# Reading the interface between a minibinder and CymR

The target is CymR, a bacterial helix-turn-helix transcriptional regulator of cysteine metabolism. Its partner here is a helical minibinder of 74 residues.

Target sequence: MKVSAKAEYACLALLALAQQGPNAPPLRIRDISEAHGIPERYLVQILLHLKGGGLVVSTRGASGGYQLARPPEDISVREVLTAVDGPDDTTRESPSTDRRAAQILSLLWDRVREAERAVLDQTTVAELVAQATPHEWTI

Starting binder sequence: SEEEDAIDALYELIAAYQLGIRWIRRLRREYRASGSAGARARFLRRLRRALRWYGRRIRYHRRRFRRALRRALQ

Here is the predicted structure of the unmutated complex.
């Protein structure tokens, strides 16, 4: 499995926005960059993709910036990756082969990719916020 | 100007309502397209979450608009 640096930075940008909550003022690009060490030139491109994907909105003016477009509980990591890297190329080109060993490996790789997809679909930005917050109940 | 700031804040408030309406309409469309047994519970859960989230955001923008309007009318 491979997650691009751009996709990782996109998740970190949304994490920064989600940590502010719905009552906070918009977060400026510089503040997002500083929160998680995201290079600003990556962040400009990333925010354009996230806005085009309907995951963030921008607010203009001196107190402007970026905010989440939806509750973080309704934003999956899969959606973030799609907005930044494009649709997942999950349509497998089955090898046109009669060789049993290659078919067996192809089925194995399909199961690995399906497990990855399930994790990404089921993981939300809200869950990333929860995992990034170290204070927890200790039993 | 103060008048332009108030108008901008009003547009932000309107945009906050429109964003919420668009998301809720999408949730409803997805529910209507689904025939699965859990669809109603998922829809109601997501709807409740949306109403809470957008309600908070609308209150933020309403406070901003009220402050900007107050400054413009002084």

The site on CymR consists mostly of strands and loops. Binder helix 1 lies against target V57, T59, A69, R70 and D74. Helix 2 follows the target from Q67 to D74 and also meets its proline-rich loop, P22 to P26.

Every structure described here, and every gain, loss or lack of change, is a computational estimate rather than a measurement. Each variant is built on and compared with the baseline, the best design up to that point. Mutations are always in the binder, and target residues are labelled as such.

## The aromatic side chains and the target strand

W53F shrinks a helix 2 tryptophan that rests against target P22, L68, R70, P71 and P72. The variant is predicted to bind better and becomes the baseline. Phenylalanine keeps all of these neighbors except P22 in this model. Proline rings and leucine offer a nonpolar surface, which the smaller aromatic ring may fit more comfortably.

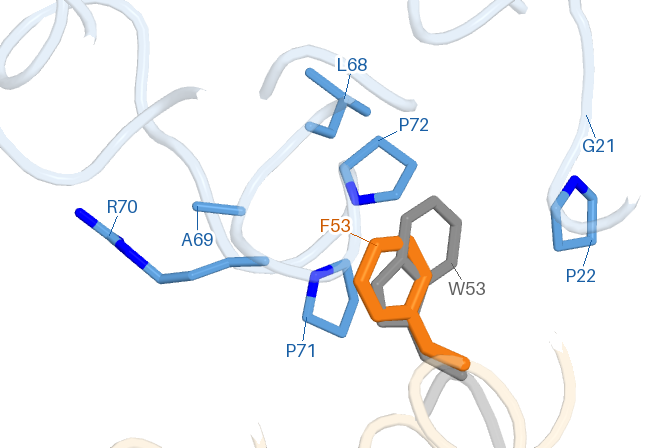
W53F among target P22, L68, R70, P71 and P72, with the old side chain gray, the new one orange and target residues blue. Here and below, any dashes link polar atoms that lie close in one sampled model; the text counts only contacts that most of the models share.

W23R/Y60Q replaces a tryptophan touching target R70 and D74 and a tyrosine lying on target P25 and P26. Predicted binding is far worse, and the baseline stands. The binder cannot be placed reliably, so its new contacts are unknown. Losing broad aromatic surfaces is a plausible cause, as is putting a positive charge near target R70, but the mutations cannot be judged separately.

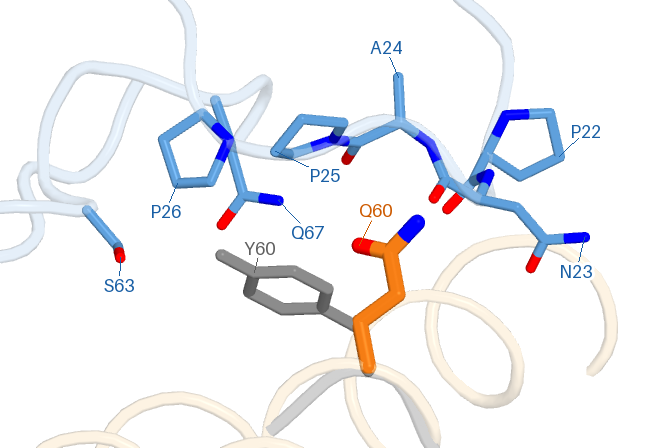
Y60Q laid onto the baseline pose, near target P25 and P26.

F53R/Y60R puts arginine in place of the ring on target L68 and R70 to P72, and of the ring on target P25 and P26. This pair is expected to bind much worse and is dropped. No dependable arrangement of the complex emerges. Flexible, charged side chains are probably poor substitutes for rings on these proline-rich patches, though either mutation could dominate.

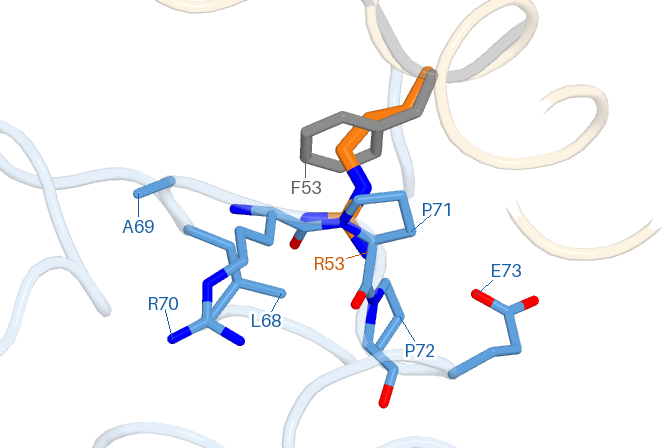
F53R superimposed on the baseline pose, beside target L68 to E73.

R57M changes an arginine that leans on target Q67 and hydrogen-bonds to the backbone of target L68. The variant is predicted to bind far worse and is set aside. Its position on the target is uncertain. Methionine is also long and flexible, but its side chain cannot donate a hydrogen bond, which suggests that arginine's polar tip matters here.

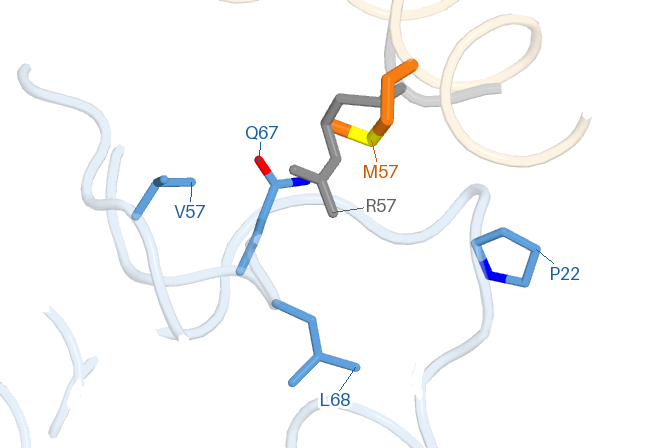
R57M laid onto the baseline pose, with target Q67 and L68.

## Around target R60 and D74

Y11L/E12D alters neighbors on helix 1: Y11 has no lasting target contact, while E12 touches target T59. Predicted binding is better, and both mutations enter the baseline. L11 now lies against target R60. D12 still touches target T59, and it adds packing and a salt bridge with target R60 and a hydrogen bond to that residue's backbone. Binder D8 also reaches this arginine, and binder H61 gains a hydrogen bond to target Q67. Engaging the arginine probably explains the gain, although neither mutation can claim it alone.

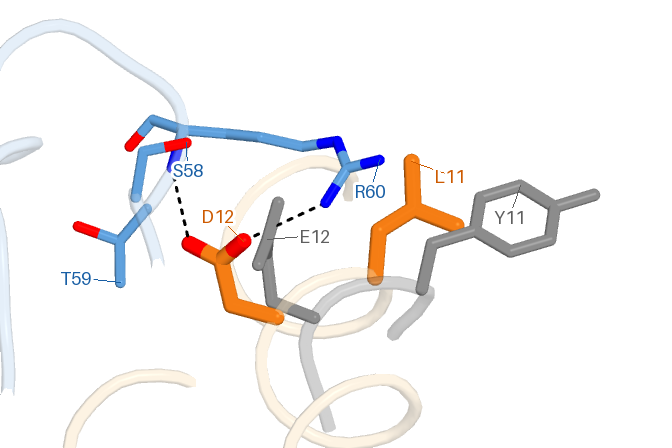
Y11L/E12D beside target S58, T59 and R60.

R26M/R46K replaces a pair of arginines. R26 forms a salt bridge with target E79 but sits near the like charge of target R70, and R46 pairs with target D74. The variant is predicted to bind worse and is not kept. M26 has no stable target partner and K46 only grazes target D74, though binder F53 picks up target A69. The lost salt bridges seem to outweigh any relief from repulsion.

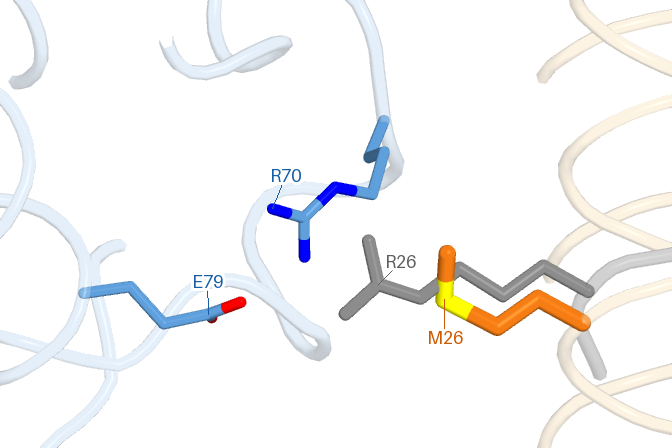
R26M with target R70 and E79.

L11K puts lysine where leucine rests on target R60. Computed binding is far worse, so leucine stays. The model offers no trustworthy placement, but a likely explanation is repulsion between the new positive charge and the target arginine.

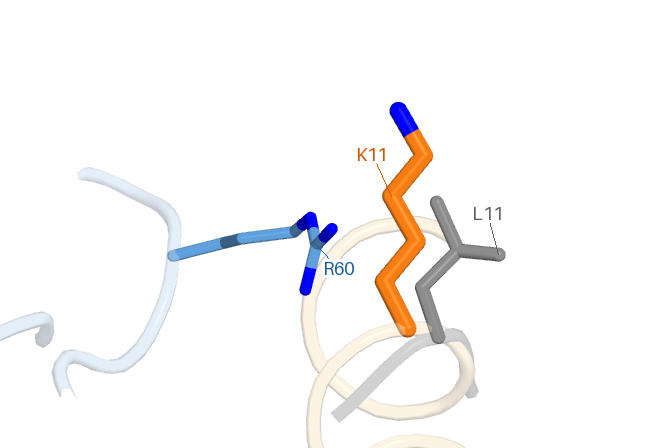
L11K overlaid on the baseline pose, next to target R60.

R49K swaps one basic residue for another at a position that touches target E73 and forms a salt bridge with target D74. It is predicted to bind much worse and is discarded. There is no reliable complex to inspect, and the size of the loss is unexplained. Keeping the charge is evidently not enough.

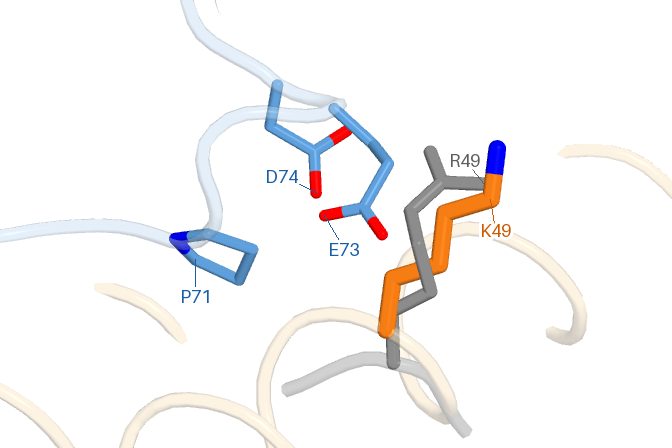
R49K laid onto the baseline pose, near target P71, E73 and D74.

R49L replaces the same arginine, with its contacts to target E73 and D74, by a nonpolar side chain. Predicted binding is worse, though less severely than with lysine, and R49 remains. Leucine still touches target E73 but cannot form the salt bridge. Elsewhere, binder D12 stops packing against target R60, and binder R26 loses its bridge to target E79, so the cost may be spread across the interface.

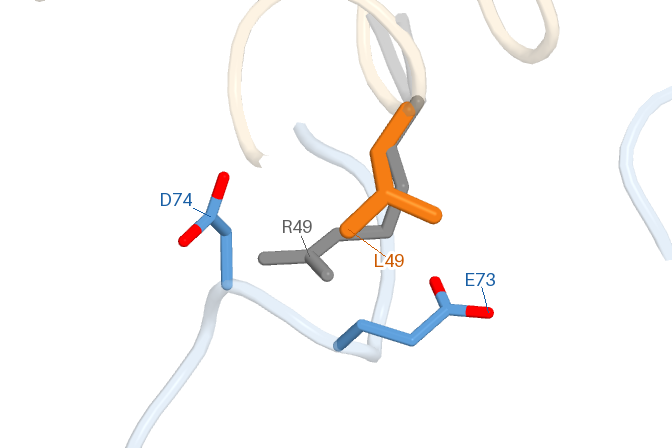
R49L beside target E73 and D74.

## The target's P22 loop, R60 loop and Q67 strand

R56I changes an arginine lying against target P22 and N23. The variant is predicted to bind better and is carried forward. Isoleucine touches the same residues, so the contacts alone do not explain the gain. Since arginine forms no salt bridge with the target here, a compact hydrophobic side chain may provide the packing while giving up less freedom of movement.

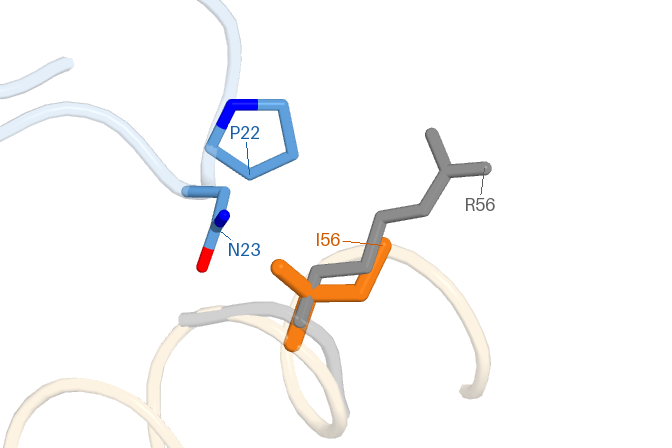
R56I against target P22 and N23.

D12N/A15D neutralizes the aspartate that touches target T59 and pairs with target R60, and it adds an aspartate at an alanine with no steady partner. Modelled binding is better, making this the new baseline. N12 keeps the packing and the backbone hydrogen bond, and it also hydrogen-bonds to the side chain of target R60. D15, about a helical turn away, takes over the salt bridge. Sharing the arginine in this way plausibly outweighs the loss of a hydrogen bond from binder R64 to its backbone, though the credit belongs to the pair.

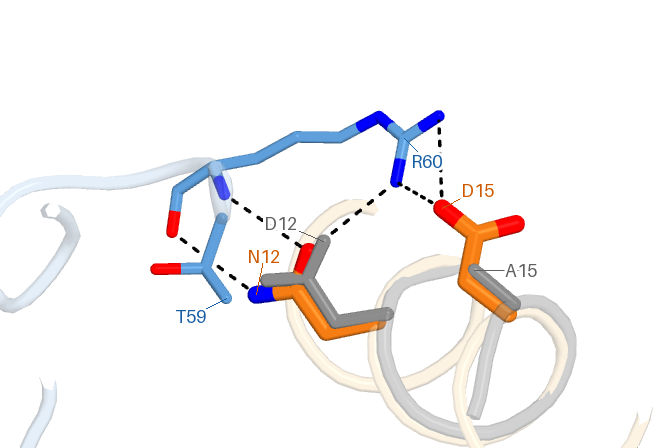
D12N/A15D with target T59 and R60.

I56A/R57M trims the isoleucine on target P22 and N23 and removes the arginine that hydrogen-bonds to target Q67 and the L68 backbone. The combination is expected to bind far worse and is rejected. The binder finds no well-defined position. Alanine may weaken the packing, but R57M alone gives a large loss on an earlier baseline and could account for this one.

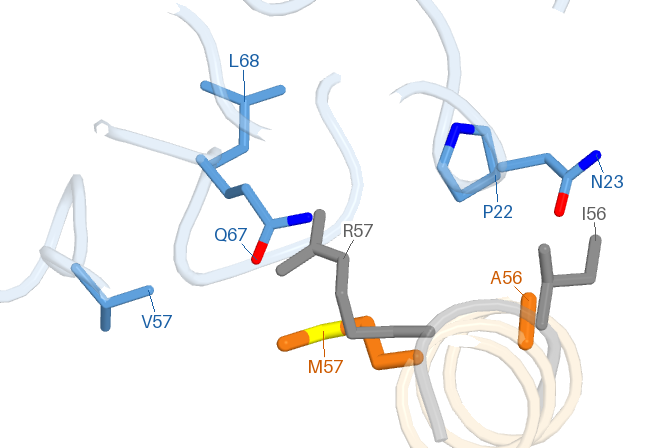
I56A/R57M superimposed on the baseline pose, with target P22, N23, Q67 and L68.

R57M by itself changes that same partner of target Q67 and L68 while leaving I56 in place. Predicted binding is again far worse, and arginine is retained. M57 makes no persistent target contact, and the binder shifts: its R49 and Y54 leave target P71, and its F53 leaves target P22, which it touches in the current baseline. The hydrogen bonds of R57 appear to hold helix 2 in register.

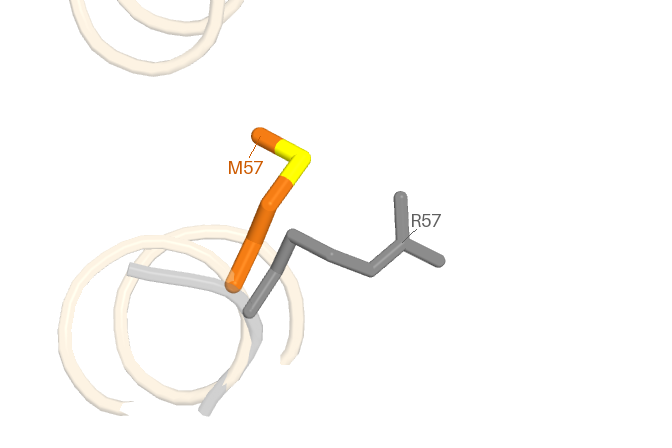
R57M with the old binder laid onto the new pose and no target residue close enough to draw.

## The interface edge and target R70 to D74

R28Y replaces a helix 1 arginine that has no regular contact with CymR. Predicted binding is essentially unchanged, as is the baseline. Tyrosine does not engage the target either, probably because this position lies outside the interface.

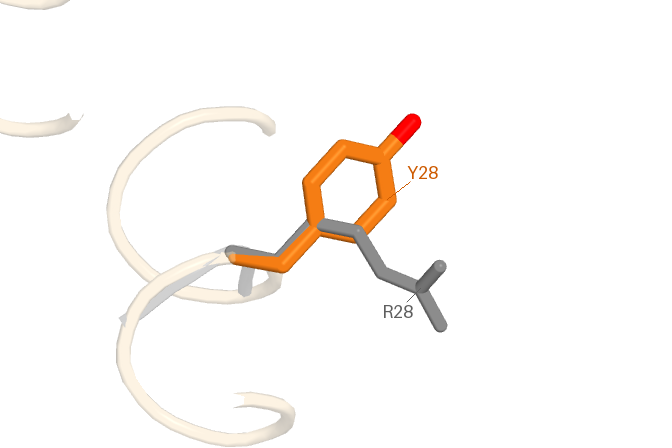
R28Y, with no target residue near enough to be drawn.

R49L returns on the current baseline, where the arginine touches target P71 and E73 and pairs with target D74. This time the variant is predicted to bind about equally well, and it is not adopted. Leucine keeps only target E73, while binder R46 gains packing against target D74. That may compensate, and the distant losses seen earlier do not recur. A mutation's cost can depend on the surrounding sequence.

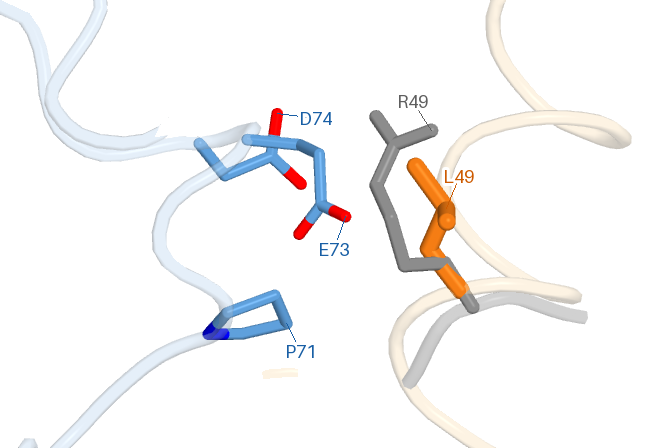
R49L near target P71, E73 and D74.

W23F reduces the ring resting on target R70 and D74. Computed binding stays about level, and the baseline keeps tryptophan. Phenylalanine holds those contacts and adds target P71, while binder R49 loses that proline and its salt bridge to target D74. The gain and the losses may roughly cancel.

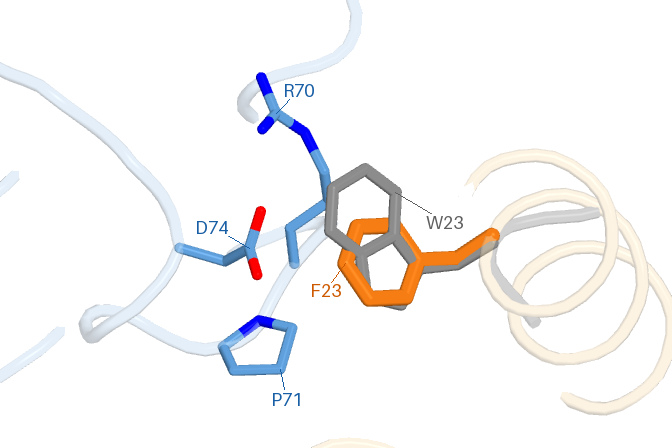
W23F beside target R70, P71 and D74.

## Helix 1 along target V57 to R60

N12E/L19F lengthens the residue that touches target T59 and hydrogen-bonds to target R60, and it enlarges a leucine lying on target V57 and A69. The variant is predicted to bind far worse and is left behind. E12 retains only target T59, and F19 only target V57. Binder D8, Y54 and H61 also lose contacts with target R60, P71 and Q67, respectively. Glutamate may be too long, since it also misses target R60 in the starting design, and phenylalanine may be too bulky. Their effects cannot be separated.

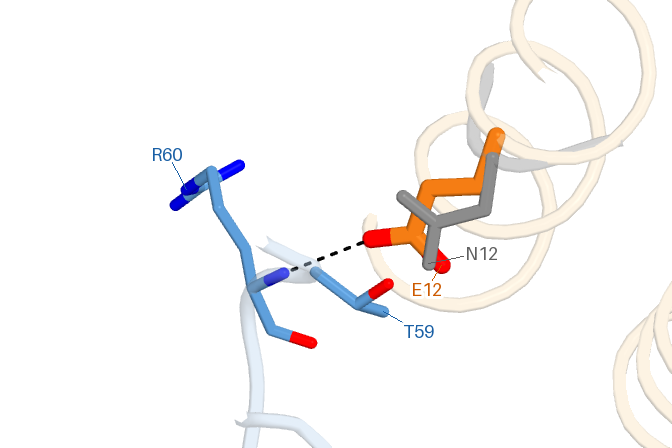
N12E with target T59 and R60.

## What CymR wants from a binder

The best design overall carries Y11L/E12N/A15D/W53F/R56I. It is predicted to bind far better than the start, and its interface is modelled with confidence.

Final binder sequence: SEEEDAIDALLNLIDAYQLGIRWIRRLRREYRASGSAGARARFLRRLRRALRFYGIRIRYHRRRFRRALRRALQ

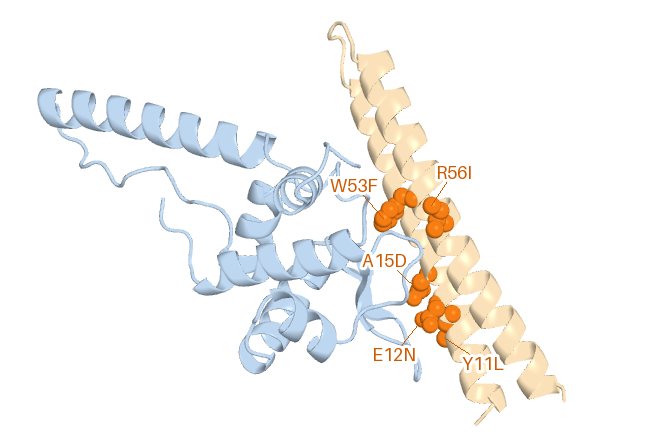
The whole final complex, with the target pale blue, the binder pale orange and side chains that differ from the start as orange spheres.

On helix 1, the predictions favor surrounding target R60 with leucine at 11, a short hydrogen-bonding residue at 12 and aspartate at 15, supported by binder D8. Further along, they are consistent with keeping leucine at 19, and they accept either tryptophan or phenylalanine at 23.

On helix 2, they favor covering the target's prolines with aromatic or hydrophobic side chains: phenylalanine at 53, isoleucine at 56 and probably tyrosine at 60, which is only changed alongside other positions. Binder R57 is the clearest polar anchor, bonding to target Q67 and the L68 backbone, while binder Y54 bonds to the backbone of target A69. Arginines at 46 and 49 are the safer choices opposite target D74, although leucine at 49 is tolerated in one background.

The predictions argue against lysine at 11 or 49 and methionine at 57. On the evidence of paired mutations, they also discourage trading interface aromatics for charged or polar residues, giving up binder R26 and R46 together, and combining glutamate at 12 with phenylalanine at 19.